The target is a response regulator transcription factor from Ferrimicrobium.

Target sequence: MATILLVTDSPELEEELASTLDADEHTLYALREGREVRAVAQEIQPDVVILDSQIGSMGGIAVCIDLRLEADAGRLEPTRIILLLDRRADVFTARRSGADGYLVKPLNLLMLSDAVETVLDGNLFLDNSYRPLDGSRAVEEASTLVADGK

Starting minibinder sequence: SGEEEELEKEIEEVTAKIYDAVVKFIREKLGKKEFRKLKKFIEEALEKYGDPDIKDLLNLLEFYFENN

In silico complex, binder last:
């Protein structure tokens, strides 16, 4: 059992993830504003923060960088961070942000549970790795169904 | 095409430079003059490339300047 802070401005995503995390018996807090995350994290000291990359006021990657910089400065207790990405192209910046894991949408809920357990154990969850330069979208045009994806 | 791969590589290079500059700005607690210069650079890059990661870095820069 862990305390999880979920940050997304999608009510549908929040409900879907909350159902999965409640079934795993985690304590869940939810926010819809990225700019509020630092203050709430200081108050509740979550074991894991799950950040949707698409939050209108301040995106999840920016929040991840903020939390890491504050922890490095000693103003925040370090926390585990999982990013939810809309695109494989975001993986490059997500890796620089210092997140402990990332998942690319559409989400596999078994992978979400696995990602949470992995980062709680002190390990990284980076299985959705992508090399944009080598696997560019243009190269995949010749592949029929798969070319649509890159 | 090779042109798309070249553009993607260019965007990645610019984004990495912006990332390093924003982190430096925050860590060194740089002031108003440096904020204006960096913001202008990021805005020009955002206008040229339209990349969501560049937008996120601008948002982070503005967040720190507003709260410090």

Every structure and outcome described here is a computed prediction, and no binding has been measured.

## Trial 1

Problem: Binder D56 lies against target G59 and A62 and hydrogen-bonds to the G59 backbone. What does D56F do?

Solution: Predicted affinity falls, and the binder has no reliable placement. A phenyl ring cannot keep the hydrogen bond and is probably too bulky here. The starting design remains the baseline.

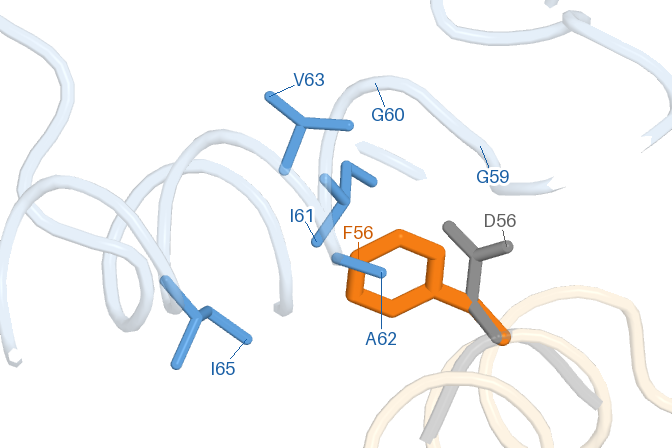
D56F is overlaid on the earlier pose, with the old side chain gray, the new one orange and target residues, including G59 and A62, blue. Here and below, any dashes link polar atoms that lie close in one sampled model; some don't hold up in repeat predictions, and the text doesn't count them.

## Trial 2

Problem: In binder helix 1, Y19 touches target I65 and R96 and hydrogen-bonds to the R96 backbone. How does Y19H fare?

Solution: Predicted affinity rises, and Y19H enters the baseline. H19 keeps only the I65 contact. Elsewhere, binder D51 and D53 gain salt bridges to target R87, while binder Y64 loses its hydrogen bond to target E70. The smaller ring may let the binder settle toward R87.

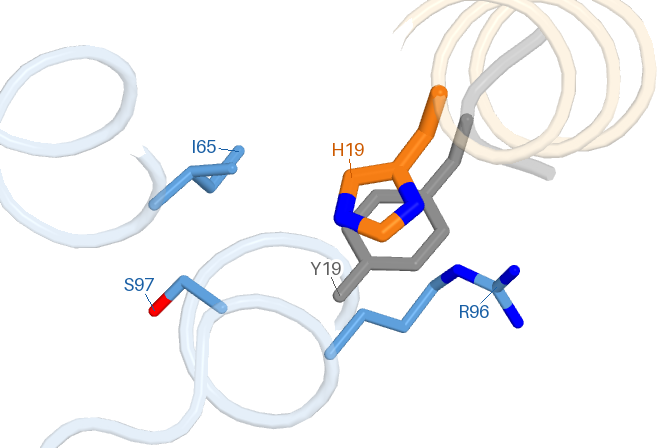
Y19H is shown with target I65, R96 and S97.

## Trial 3

Problem: L60, in binder helix 3, rests on target A62, I65 and D66. What follows from L60R?

Solution: The predicted effect is strongly negative, with no convincing complex. Although arginine could in principle pair with D66, its long, charged side chain probably suits the nonpolar A62 and I65 poorly.

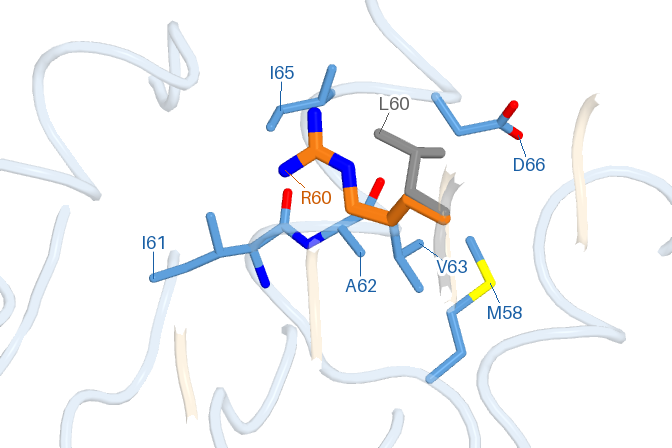
L60R is superimposed on the earlier pose beside target A62, I65 and D66.

## Trial 4

Problem: Binder loop residue D51 forms a salt bridge with target R87. What is the effect of D51L?

Solution: Predicted affinity falls sharply, and the binder's position becomes uncertain. Leucine cannot pair with arginine, which likely accounts for part of the loss.

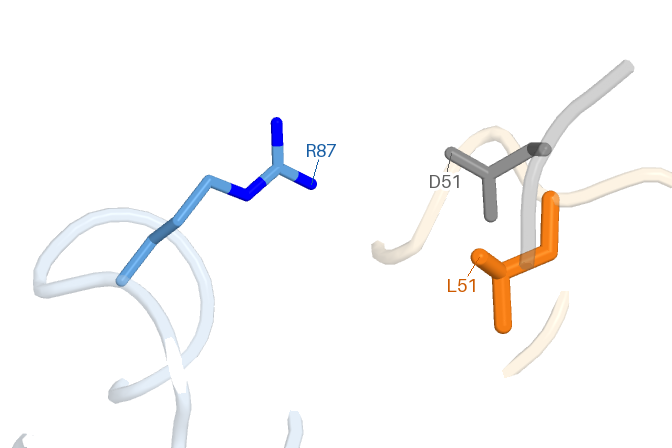
D51L appears beside target R87.

## Trial 5

Problem: Binder D56 now touches target G59 and A62 and hydrogen-bonds to both backbones. What happens with D56V?

Solution: There is a large fall in predicted affinity, and no dependable pose emerges. Valine is compact, so lost hydrogen bonding explains the results at this position better than bulk alone.

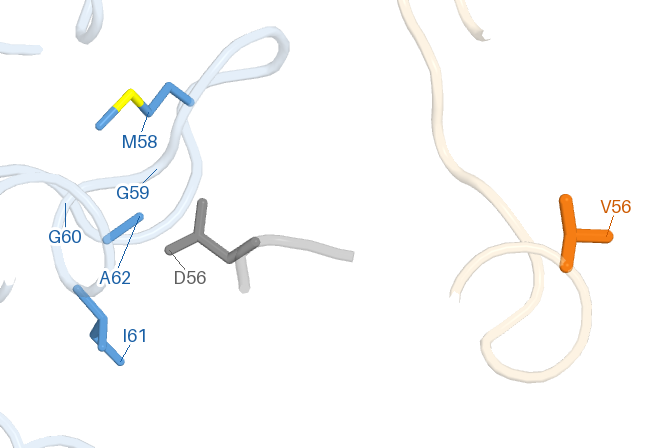
D56V is laid onto the earlier pose near target G59, I61 and A62.

## Trial 6

Problem: A16, in binder helix 1, sits against target F92. How does A16E compare?

Solution: The predicted effect is negative. E16 trades the F92 contact for packing and a salt bridge with target R96, and binder D53 loses its bridge to target R87. The new charge pair apparently does not repay those losses.

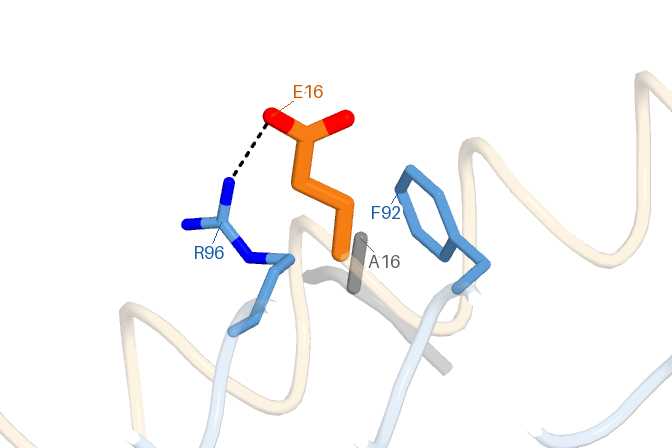
A16E is drawn with target F92 and R96.

## Trial 7

Problem: N59, in binder helix 3, only grazes target R35, G56, S57 and M58. What does N59I do?

Solution: Predicted affinity falls steeply, leaving no clear binding mode. Such light contacts do not explain the size of the loss, though a branched, nonpolar side chain may fit badly beside this target loop.

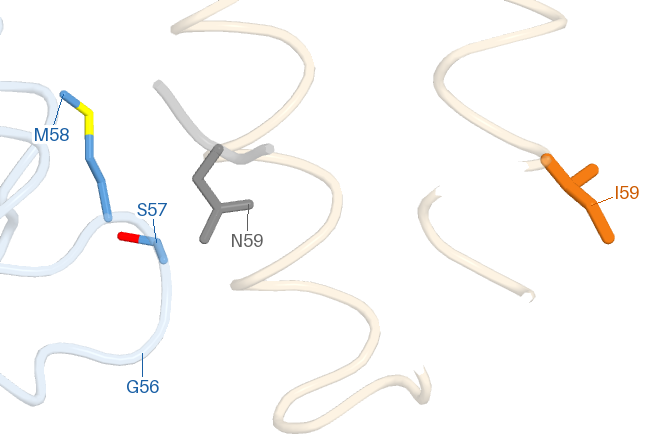
N59I is overlaid on the earlier pose by target G56, S57 and M58.

## Trial 8

Problem: Binder D51 pairs with target R87. What comes of D51N, which keeps the shape and removes the charge?

Solution: Predicted affinity falls. N51 makes no lasting target contact, binder D53 loses its bridge to target R87 and its hydrogen bond to target T93, and binder D56 no longer packs against target A62. The charge seems to steady this whole region, with polar asparagine a less damaging substitute than leucine.

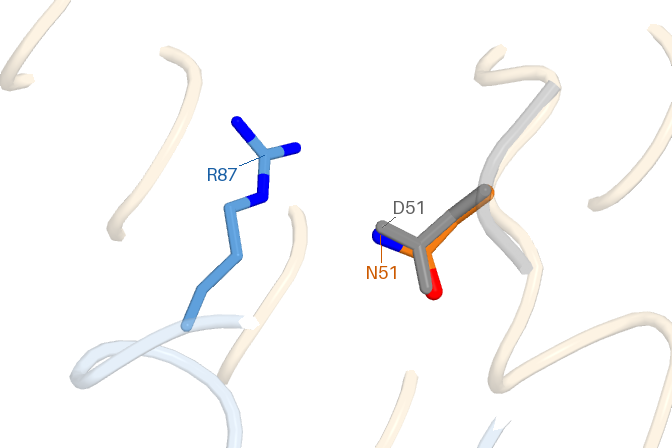
D51N is shown next to target R87.

## Trial 9

Problem: F63, in binder helix 3, contacts target R35, R38, M58 and D66. How does F63K fare?

Solution: A strongly negative effect is predicted, and the binder cannot be placed with confidence. Lysine gives up the broad aromatic surface and probably brings its positive charge too near the two arginines.

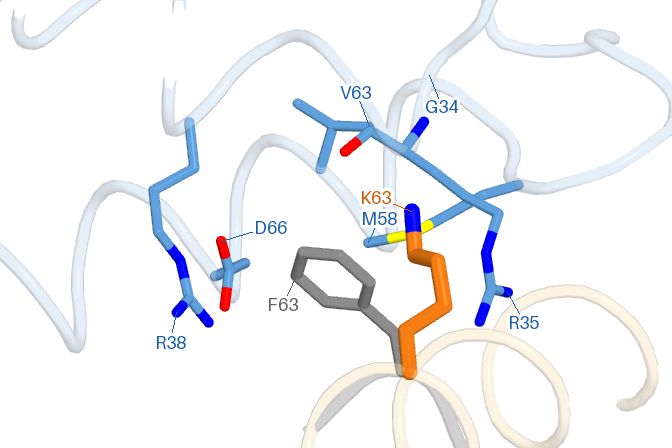
F63K is superimposed on the earlier pose among target R35, R38, M58 and D66.

## Trial 10

Problem: Binder L60 meets target A62, I65 and D66. What happens with the aromatic mutation L60F?

Solution: Predicted affinity falls a long way, with no trustworthy pose. Taken with L60R, this suggests that the site needs leucine's size and shape, and that hydrophobicity alone is not enough.

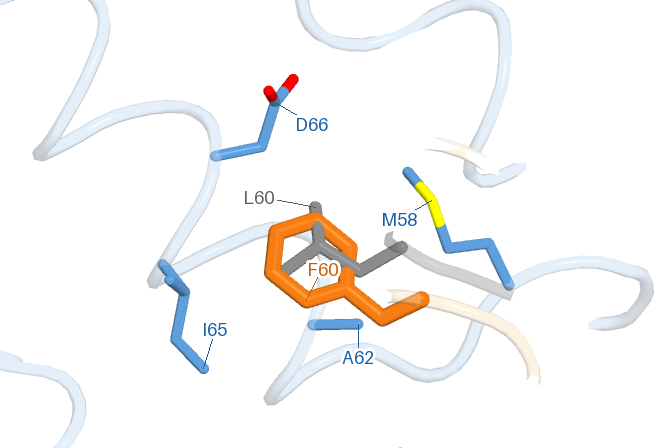
L60F appears with target M58, A62, I65 and D66.

## Trial 11

Problem: D20, in binder helix 1, makes a salt bridge to target R96. What follows from D20W?

Solution: The predicted effect is heavily negative, and the arrangement of the complex is left in doubt. The lost charge pair, the bulky indole or both could be responsible.

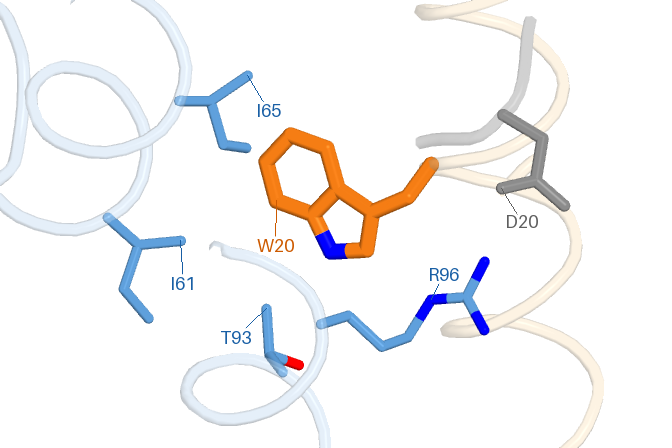
D20W is laid onto the earlier pose near target I61, I65, T93 and R96.

## Trial 12

Problem: P52, at the start of binder helix 3, brushes target Q54 and R87. What does P52F do?

Solution: Predicted affinity falls greatly, and no well-defined pose is found. The faint contacts offer little explanation, but proline may shape the turn that presents binder D51 and D53 to R87.

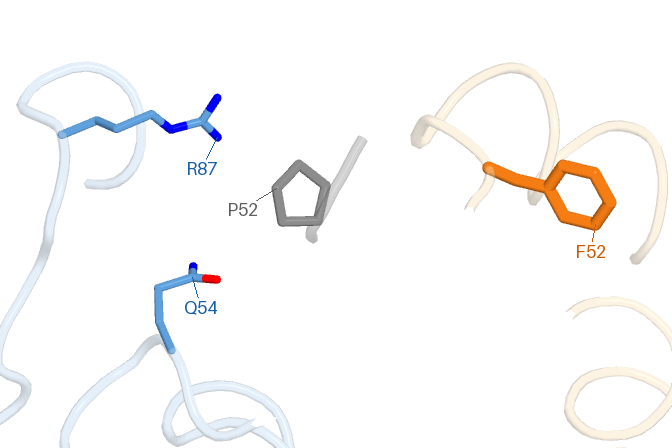
P52F is overlaid on the earlier pose beside target Q54 and R87.

## Trial 13

Problem: In the baseline, binder Y64 on helix 3 makes only glancing contact with target R38. How does Y64R compare?

Solution: Predicted affinity rises sharply, and Y64R joins Y19H in the baseline. R64 forms salt bridges with target D66 and E70, which likely outweigh its nearness to the positive target residues R38 and R75. Binder D56 gains a hydrogen bond to the target I61 backbone, binder K29 is no longer near target R75, and binder F63 loses contact with R38.

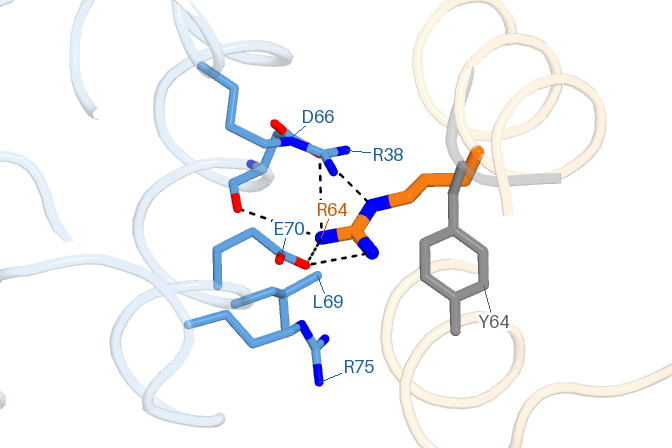
Y64R is drawn with target R38, D66, E70 and R75.

## Trial 14

Problem: Binder D56 now hydrogen-bonds to the backbone of target G59, I61 and A62. What is the effect of D56I?

Solution: A steep fall in predicted affinity follows, without a credible pose. Like phenylalanine and valine, isoleucine has no side-chain oxygen. Aspartate probably caps the backbone NH groups exposed where the target helix begins.

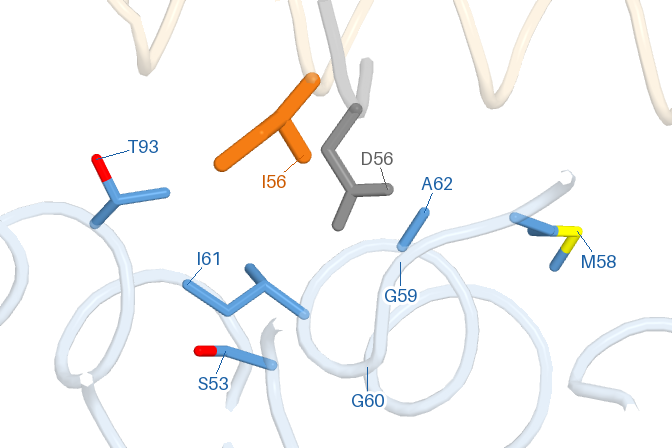
D56I is shown with target G59, G60, I61 and A62.

## Trial 15

Problem: K17, in binder helix 1, has no consistent contact with the target. What happens with K17I?

Solution: Predicted affinity is essentially unchanged, and the baseline keeps K17. I17 also lacks a steady partner, presumably because this position lies outside the interface.

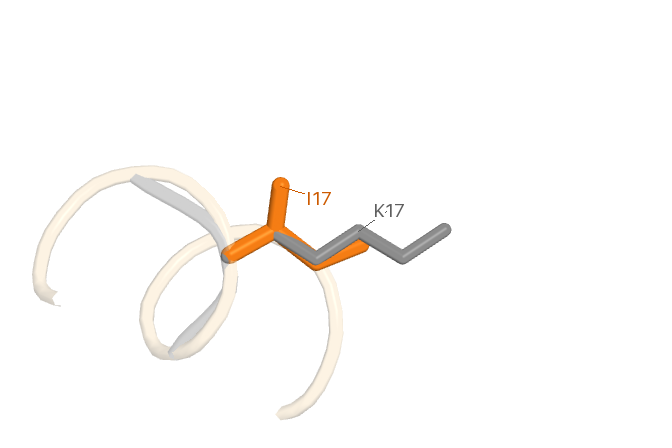
K17I is shown with no target residue near enough to draw.

## Trial 16

Problem: R27, in binder helix 1, leans on target L69 and forms a salt bridge with target D72. How does R27K fare?

Solution: The predicted effect is about neutral, so R27 stays. K27 keeps the L69 contact but loses the bridge, suggesting that this charge pair contributes little.

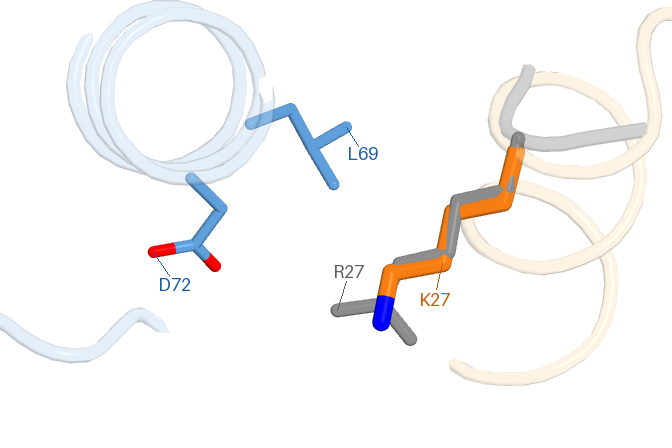
R27K appears beside target L69 and D72.

## Trial 17

Problem: With Y64R in the baseline, binder P52 rests against target R87. What does P52F do in this setting?

Solution: Predicted affinity falls, though less severely than in trial 12. F52 contacts target Q54 instead, binder D56 loses its bond to the target I61 backbone, and binder K29 again approaches the like-charged target R75. The ring may shift the binder, while binder R64 perhaps helps it stay docked.

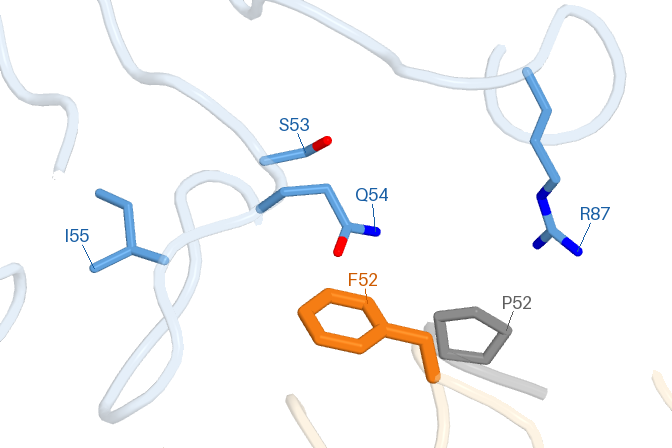
P52F is drawn with target S53, Q54, I55 and R87.

## Trial 18

Problem: Binder N59 lightly touches target G56, S57 and M58. What follows from N59D?

Solution: Predicted affinity holds roughly level, and N59 is retained. D59 skims target R35, S57 and M58, while binder D56 loses its hydrogen bonds to the target backbone. The contacts do not explain why that loss is tolerated. Set beside N59I, the result suggests that position 59 prefers a small polar residue.

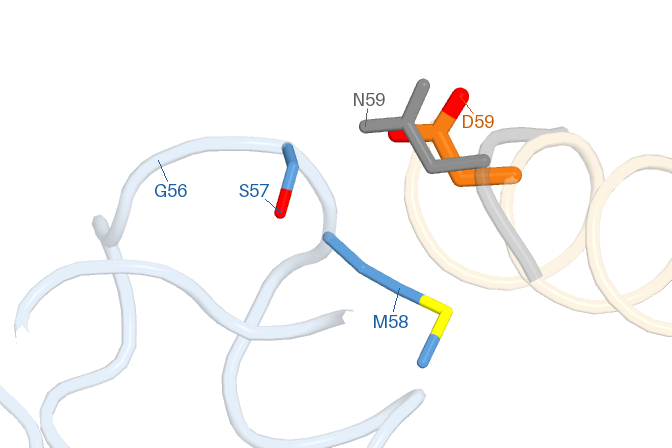
N59D is shown near target G56, S57 and M58.

## Trial 19

Problem: Binder D53 bridges to target R87, touches and hydrogen-bonds to target T93, and lies near the like-charged target D90. How does D53N compare?

Solution: Little changes in predicted affinity, and the baseline keeps D53. N53 still touches T93 but hydrogen-bonds to D90 instead, and binder R64 gains packing against target E70. Relief of the repulsion plausibly offsets the lost salt bridge.

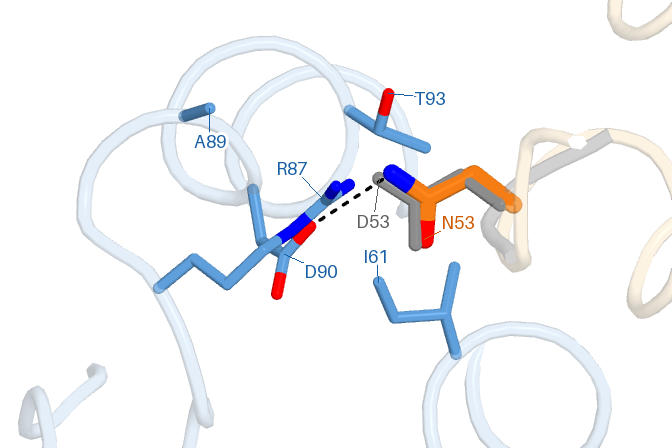
D53N appears with target R87, D90 and T93.

## The final design

The best design carries Y19H/Y64R, and its predicted affinity is far above that of the start.

Final sequence: SGEEEELEKEIEEVTAKIHDAVVKFIREKLGKKEFRKLKKFIEEALEKYGDPDIKDLLNLLEFRFENN

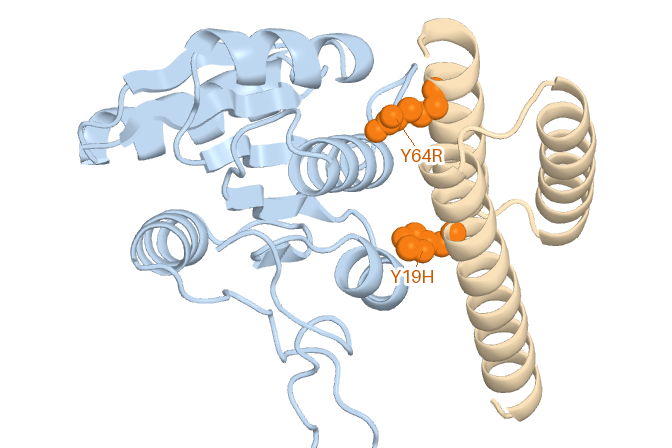
The whole final complex shows the target in pale blue, the binder in pale orange and the Y19H/Y64R side chains as orange spheres.

## What the target wants

The predictions favor a binder anchored by helix 3 and the loop before it. That means aspartate at 51 for target R87, proline at 52, aspartate at 56 for the target backbone around G59 to A62, and leucine at 60 for target A62 and I65. Phenylalanine suits position 63, against target R35 and M58, and arginine suits 64, where it reaches target D66 and E70.

On helix 1, they favor alanine over glutamate at 16 beside target F92, histidine over tyrosine at 19 against target I65, and aspartate at 20 for target R96. Binder positions 17, 27 and 53 each tolerate the one mutation tried, and 59 accepts asparagine or aspartate.

The predictions argue against hydrophobic replacements at binder positions 20, 51, 56 and 59, an aromatic ring at 52, larger side chains at 60, and lysine at 63 beside the target's arginines.